# A minibinder against a Bacilli thiol-disulfide isomerase/thioredoxin

A tyrosine on a β-strand, flanked by helical residues, marked the site chosen on this target, a thiol-disulfide isomerase/thioredoxin from Bacilli. Variants of a 78-residue minibinder were each compared with the best design so far, here called the parent sequence. Nothing was assayed: every structure and every effect on binding was a model's prediction.

Target sequence: MRTFEELQTIEAVDSFITSHVLSFVYISRTGCSVCHALLPQVGELMEKFPEIRLAHVNSAEVEEVAERFTVFSVPALLLFVEGKEYLREARAVHMSLFEEKLQKIYEGYMN

Starting binder: SPNMDFETAERQMRELYGFNLSEGEKAIVRQRLREFLARVAAQEDDLTPAEREARLREQFADFVILASLYILRRRRQQ

The predicted pose of the binder on its target:
């Protein structure tokens, strides 16, 4: 499965999003058992999308992400294309629907 | 039924994805919208009116995303 770059400041999050054409940010929080269980599944899924740059943020350590991205529940799965948010899933993530939406965006941009 | 016209698509592209389309880009989006609407009009199903409306809303949201990505790719190539 793919690994995630750990981002430790809001500036690093913003730089990550603006520095990559396709960027994905997984937002978790300390103590979220669902976040821990879902992360490896997302890492496995992302093997299908090698051009997407992957990052993880712990919202307990980077509290600014909640307001910056309007994230009020975790896990949160955010996809950015050229710095703009194109896909968002949060809390009760339906992985097959998320994959379907992600595939549509990935193929739409790559072709 | 959902409002699936060009003015709505342009507004969503601007508000959600930051596009200010050129006149040439508007022409492209208008053509793609016509093709989308033709495909939607040709659909057959056994859905209730409520289920059909929900599907149409999802299909239009997808159209807006894909149109935005198409314009973005064109801008990067030229």
């Amino acid at each position: 499965m793919r690994t995630f770059e750990e981002l430790q400041t809001i500036e690093a999050v913003d730089s990550f999003i603006t520095s990559h054409v396709l960027s994905f940010v997984y937002i978790s929080r300390t103590g979220c058992s669902v976040c821990h269980a879902l992360l490896p599944q997302v890492g496995e899924l992302m093997e299908k999308f090698p051009e997407i740059r992957l990052a993880h943020v712990n919202s307990a350590e980077v509290e600014e992400v909640a307001e910056r991205f309007t994230v009020f529940s975790v896990p949160a799965l955010l996809l950015f294309v050229e710095g703009k948010e194109y896909l968002r899933e949060a809390r009760a993530v339906h992985m097959s629907l998320f994959e379907e939406k992600l595939q549509k965006i990935y193929e739409g941009y790559m072709n | 039924s959902p409002n699936m016209d060009f003015e709505t698509a342009e507004r969503q592209m601007r508000e959600l994805y930051g596009f200010n389309l050129s006149e040439g880009e508007k022409a492209i989006v208008r053509q793609r919208l016509r093709e989308f609407l033709a495909r939607v009009a040709a659909q057959e199903d056994d859905l209730t009116p409520a289920e059909r409306e929900a599907r149409l809303r999802e299909q239009f949201a997808d159209f807006v995303i894909l149109a935005s990505l198409y314009i973005l790719r064109r801008r990067r190539q030229q």

That tyrosine, target Tyr86, met Tyr17 from the binder's first helix and Ser68 and Leu69 from its third. Leu69 also reached target Val81, Ile105, Gly108 and Tyr109, while binder Leu72 lay against target Glu82 and Tyr109. Binder Asp62 and Arg76 formed salt bridges with target Lys104 and Glu82, respectively, and binder Arg73 hydrogen-bonded to the target backbone at Gly108 and Asn111.

## Step 1: D62Q and L66H

As far as predicted binding went, D62Q with L66H was detrimental. Both positions lay in the binder's third helix, where Asp62 had paired with target Lys104 and Leu66 had grazed it. The variant could not be placed reliably on the target. Losing the negative charge was a plausible cause, although the histidine may have contributed.

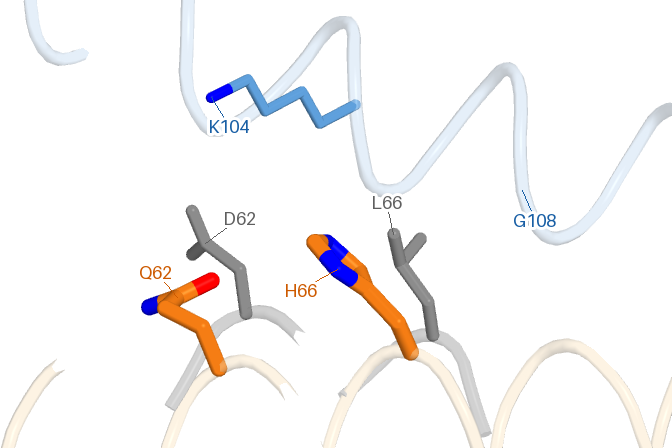
L66H and D62Q near target Lys104 and Gly108, with old side chains gray, new ones orange and target residues blue. Each close-up shows one of several predicted models, with close polar atoms joined by dashes; the text follows the consensus of the predictions, so the two can differ.

## Step 2: L16M and L66V

The binder carrying L16M and L66V was predicted to underperform the parent sequence. Its Leu16, in the first helix, had made no lasting contact, and Leu66 had only brushed target Lys104. No dependable binding mode emerged, which such sparse contacts did not explain.

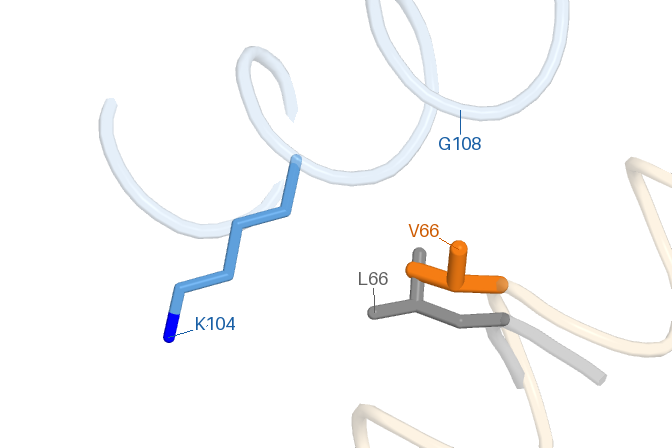
L66V beside target Lys104 and Gly108.

## Step 3: D62E and Y70E

With D62E and Y70E, both in the third helix, computed affinity rose greatly, and the pair entered the parent sequence. Binder Glu62 kept the salt bridge to target Lys104, while position 70 had no steady contact before or after. Glutamate's extra methylene may have eased the reach to the lysine, but the unchanged contacts left the gain unexplained and neither change was isolated.

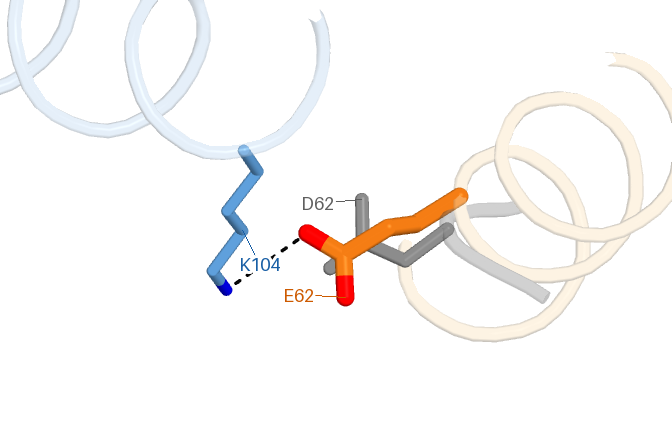
D62E beside target Lys104.

## Step 4: L16V and L69F

The predicted effect of L16V and L69F on binding was strongly detrimental. Binder Leu16 had skimmed target Lys84, whereas Leu69 had nestled among target Val81, Tyr86, Ile105 and Tyr109. The variant had no convincing placement, perhaps because a rigid phenyl ring was too large for that hydrophobic recess.

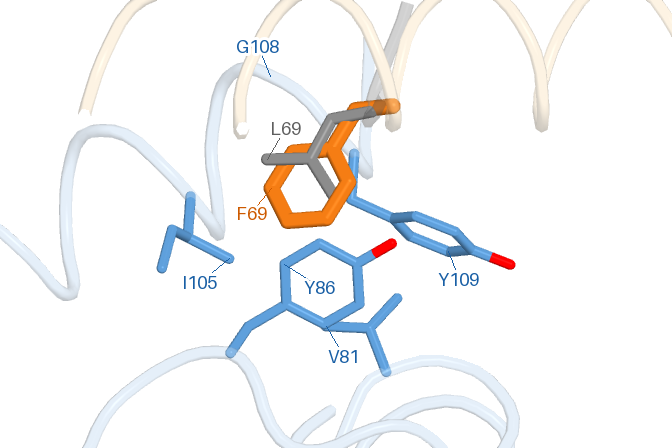
L69F among target Val81, Tyr86, Ile105, Gly108 and Tyr109.

## Step 5: E62Y and L66Y

For modelled binding, E62Y with L66Y was highly unfavorable. The changes removed the binder carboxylate that had paired with target Lys104 and set two bulky rings a helical turn apart. Lost charge pairing or crowding could have been responsible, but the resulting complex was too uncertain to tell.

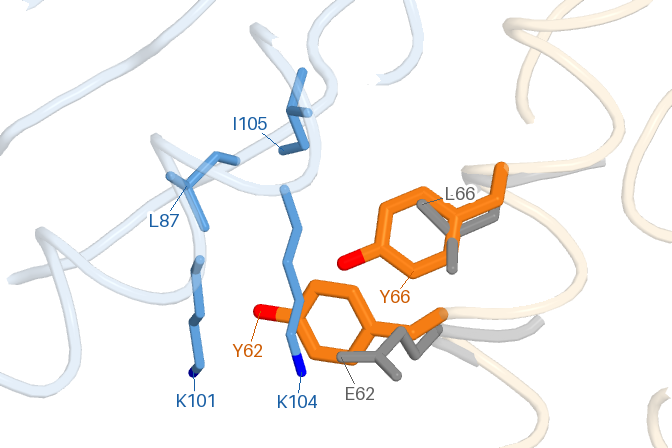
E62Y and L66Y with target Leu87, Lys101, Lys104 and Ile105.

## Step 6: Y17W, I65Y and R73S

Carrying Y17W, I65Y and R73S, the binder fell far behind the parent sequence in predicted binding. Its Tyr17 and third-helix Ile65 had rested on target Tyr86, and Arg73 had hydrogen-bonded to the backbone of target Gly108 and Asn111. No trustworthy arrangement remained. Larger rings may have crowded Tyr86, and serine was probably too short to replace the arginine.

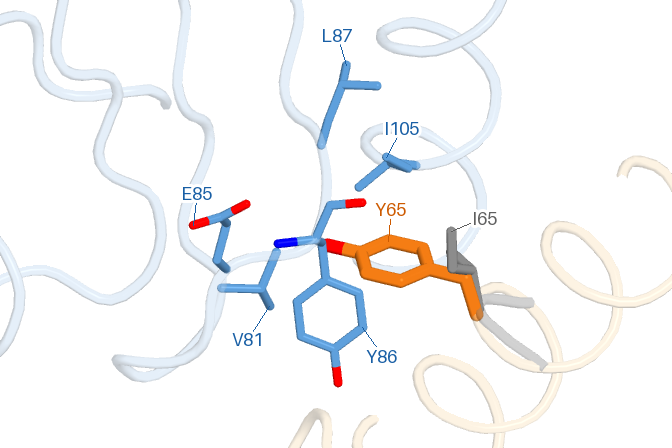
I65Y, laid onto the earlier design's pose, with target Val81, Glu85, Tyr86, Leu87 and Ile105.

## Step 7: L16E, L66D and S68W

With L16E, L66D and S68W, expected affinity dropped sharply. The two binder leucines had lightly touched target Lys84 and Lys104, respectively, and Ser68 had sat against target Tyr86. Acids near lysines can form salt bridges, but no well-defined complex supported that here. Tryptophan may have needed much more room than serine left.

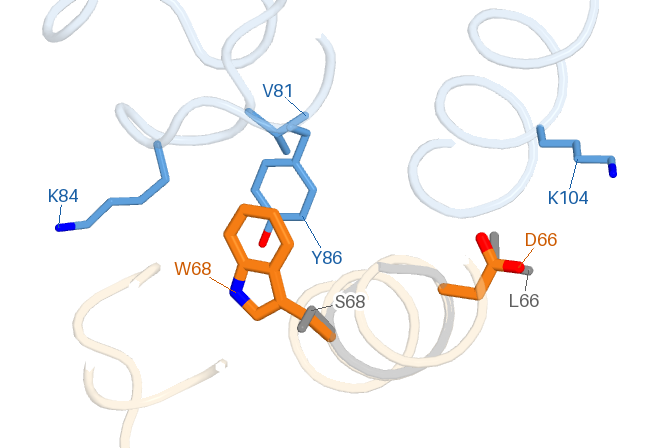
S68W and L66D, laid onto the earlier design's pose, with target Val81, Lys84, Tyr86 and Lys104.

## Step 8: L16I, Y17R and L69E

The computed effect of L16I, Y17R and L69E on binding was severely detrimental, and the binder's position became uncertain. Its Leu16 had been marginal, but Tyr17 and Leu69 had both covered target Tyr86. Burying a carboxylate beside target Val81 and Ile105 would strip it of water without an obvious compensating partner, a likely part of the cost.

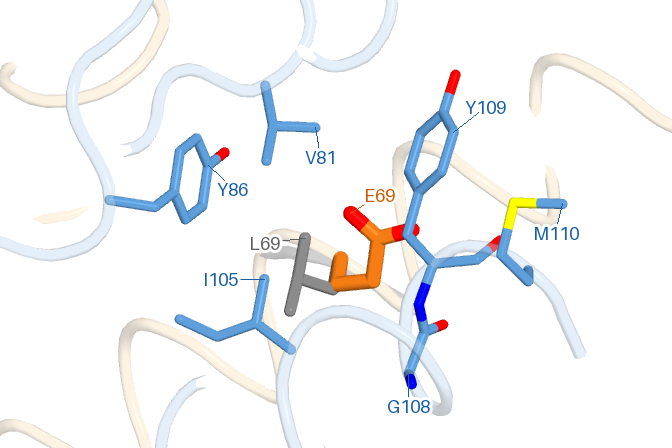
L69E, laid onto the earlier design's pose, among target Val81, Tyr86, Ile105 and Tyr109.

## Step 9: F19V and F60W

As far as predicted binding went, F19V with F60W was beneficial, and both were carried forward. Binder Phe19, in a loop, had grazed target Tyr86, and valine gave up that touch. Position 60, in the third helix, made no steady contact with either side chain. Binder Arg73 newly leaned on target Tyr109, suggesting an indirect adjustment that could not be assigned to either change.

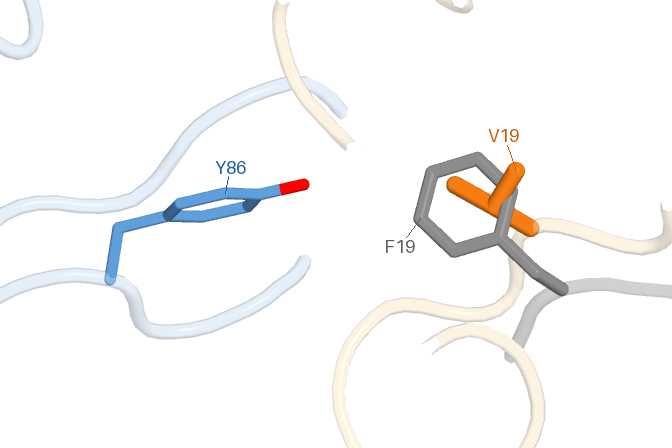
F19V near target Tyr86.

## Step 10: Y17A and L72Y

The variant bearing Y17A and L72Y was predicted to bind far less well than the parent sequence, and it found no clear position on the target. Alanine removed the binder ring that had met target Tyr86. Tyrosine added bulk where binder Leu72 had fitted against target Glu82 and Tyr109. A gap, a clash or both could have followed.

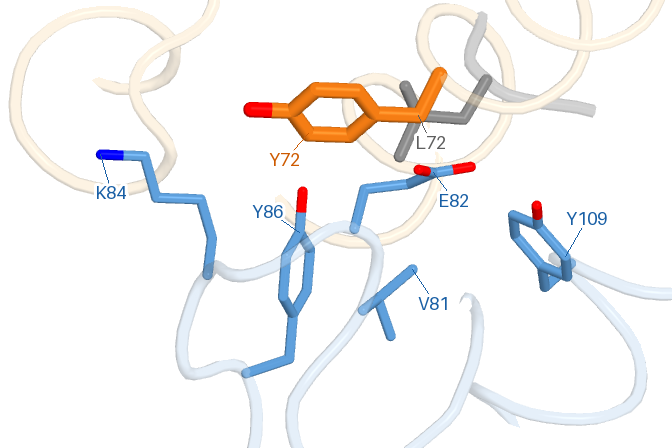
L72Y with target Val81, Glu82, Lys84, Tyr86 and Tyr109.

## Step 11: S68F and R73H

With S68F and R73H, modelled affinity was much lower, and the new contacts could not be determined. Phenylalanine replaced the binder's small serine beside target Tyr86, possibly crowding it as tryptophan may have done. Histidine probably lacked the reach with which binder Arg73 had bonded to the target's Gly108 backbone while lying along Tyr109 and Asn111.

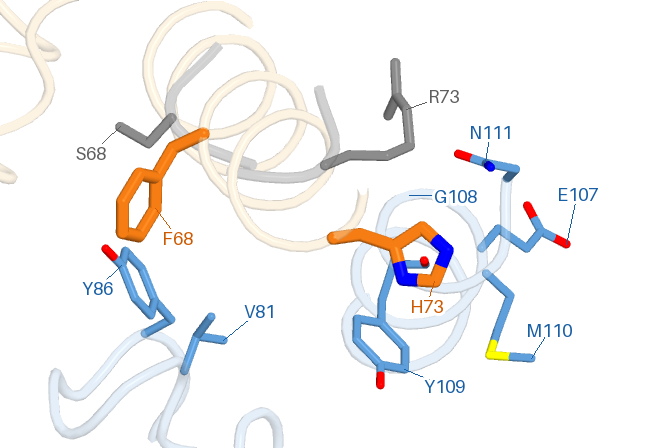
R73H and S68F with target Tyr86, Gly108, Tyr109, Asn111 and their neighbors.

## Step 12: P2F, Q12R and L69V

The predicted effect of P2F, Q12R and L69V on binding was favorable, and all three joined the parent sequence. Binder positions 2, in a loop, and 12, in the first helix, had no lasting target contact before or after. Val69 kept target Tyr86, Gly108 and Tyr109 but no longer reached Val81 or Ile105.

Meanwhile, binder Ile65 gained packing against target Ile105, and binder Glu62 and Leu66 against target Lys104. The smaller valine may have let the helix settle closer, although the other two changes could also have mattered.

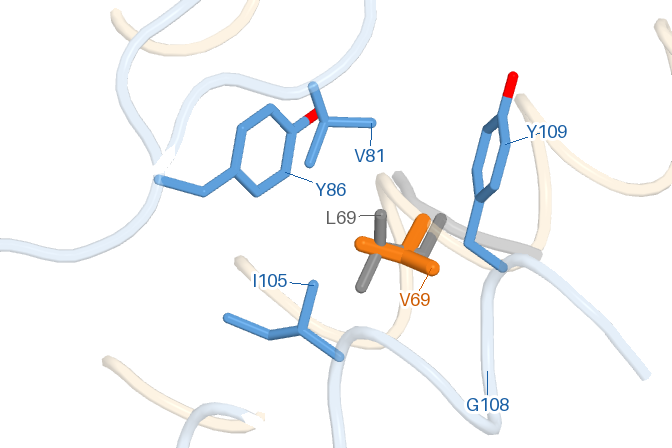
L69V among target Val81, Tyr86, Ile105, Gly108 and Tyr109.

## Step 13: S68F, V69L and Q77E

For computed binding, the combination of S68F, V69L and Q77E was very damaging and left no reliable complex. Binder Gln77, at the end of the third helix, had scarcely met target Asn111, and leucine at 69 had been accommodated earlier. Suspicion therefore fell on the ring replacing Ser68 against target Tyr86, though it was never tested alone.

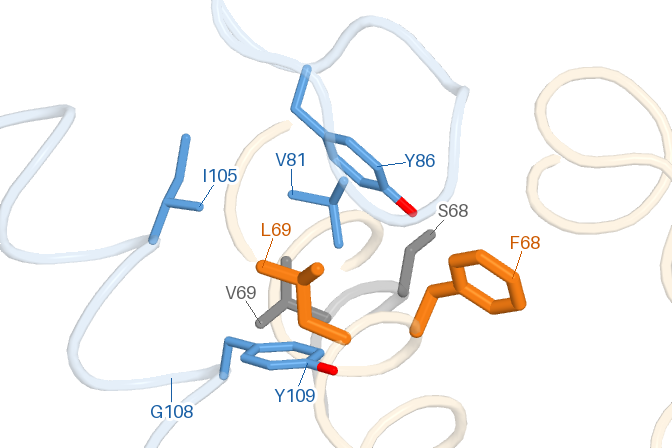
V69L and S68F with target Val81, Tyr86, Ile105, Gly108 and Tyr109.

## Step 14: Y17W and R73N

The binder carrying Y17W and R73N greatly underperformed the parent sequence in predicted binding, and its placement was unresolved. An indole may have fitted target Tyr86 less well than binder Tyr17 had. Asparagine can donate hydrogen bonds, but it probably could not span the distance Arg73 had covered to the target's Gly108 backbone.

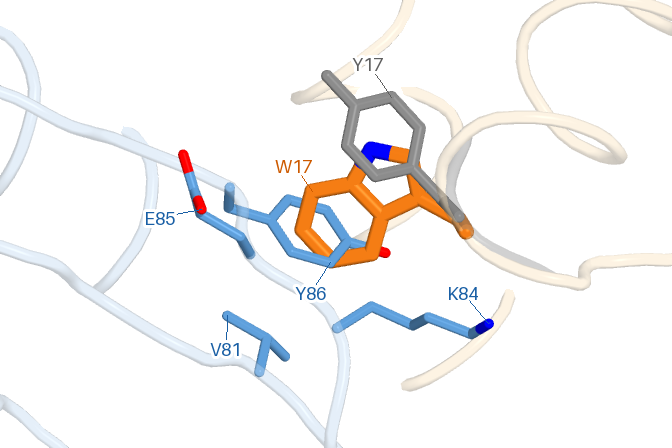
Y17W, laid onto the earlier design's pose, with target Val81, Lys84, Glu85 and Tyr86.

## Step 15: E62D and L66F

With E62D and L66F, predicted affinity was lowered. Binder Glu62 had both lain against target Lys104 and formed a salt bridge with it, whereas the shorter aspartate paired with target Lys101. Phe66 retained leucine's contacts with target Lys104 and Ile105. Taken with step 3, this suggested a preference for the longer acid, without excluding a cost from phenylalanine.

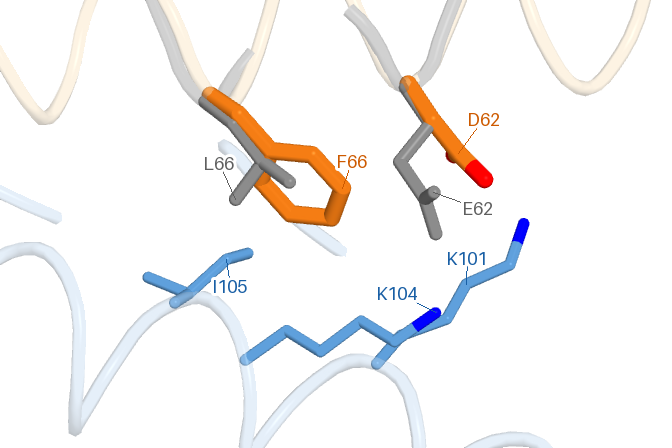
L66F and E62D with target Lys101, Lys104 and Ile105.

## Step 16: E62Q and R73S

The modelled effect of E62Q and R73S on binding was strongly detrimental, and the binder sat differently on the target. Its Gln62 lay against target Arg88 and hydrogen-bonded to that residue's backbone, in place of the salt bridge to Lys104. Ser73 kept none of arginine's contacts. Removing polar anchors from both sides of the hydrophobic patch may have freed the helix to move.

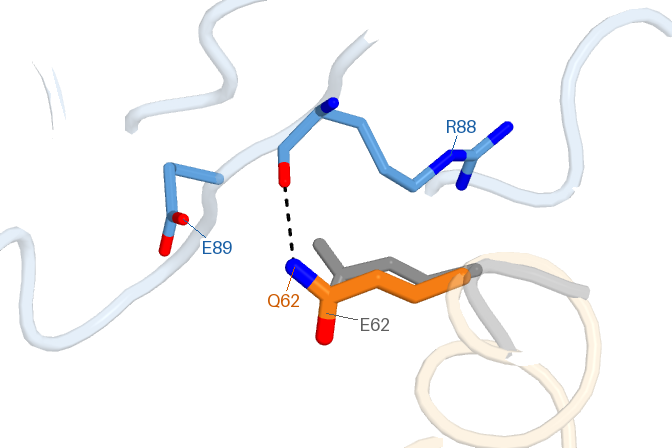
E62Q with target Arg88 and Glu89, the old binder laid onto the new pose.

## Step 17: M13L and A54E

As far as predicted binding went, M13L with A54E was neutral, and neither was retained. These binder positions, in the first and third helices, made no persistent target contact in either form. Binder Ser68 gained a hydrogen bond to target Tyr86, with no evident benefit.

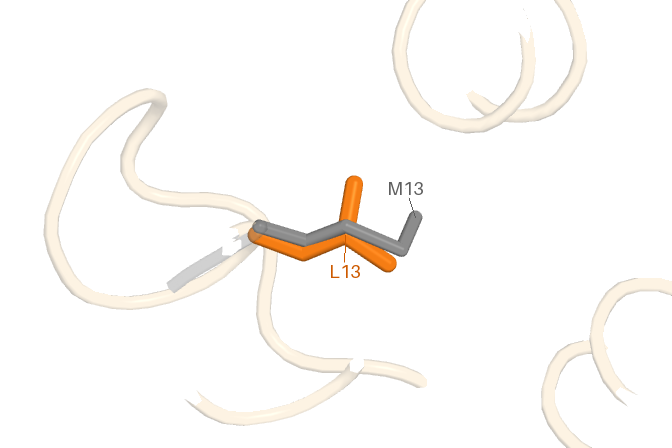
M13L, with no target residue close enough to be drawn.

## The resulting binder and the preferences of the site

The best design was that of step 12, carrying P2F, Q12R, F19V, F60W, D62E, L69V and Y70E. It was predicted to bind far better than the starting binder, through a confidently modelled interface.

Final binder: SFNMDFETAERRMRELYGVNLSEGEKAIVRQRLREFLARVAAQEDDLTPAEREARLREQWAEFVILASVEILRRRRQQ

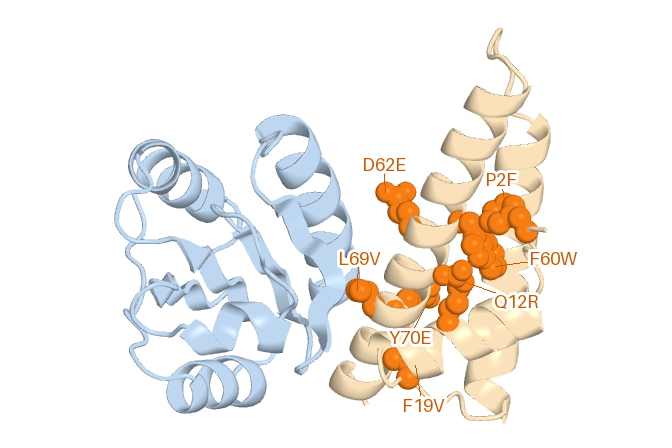
The whole final complex, with the target pale blue, the binder pale orange and side chains that differ from the start as orange spheres.

The predictions favored a helix presenting compact side chains to target Tyr86, Ile105, Gly108 and Tyr109. Aliphatic residues at binder positions 65, 66, 69 and 72 supplied most of that surface, with valine at 69 in the best design. A small serine at 68 and a tyrosine at 17 completed the packing around Tyr86.

Around this center, the predictions favored long charged side chains on the binder: glutamate at 62 for target Lys104, and arginine at 73 for the backbone of target Gly108. Binder Arg76, never varied, added a hydrogen bond to the backbone of target Tyr109.

They disfavored variants with aromatic bulk at binder positions 65, 66, 68, 69 or 72, a charge at 69, no acid at 62, or a replacement for Tyr17 or Arg73. Because the changes always came in groups, each of these preferences remained an inference.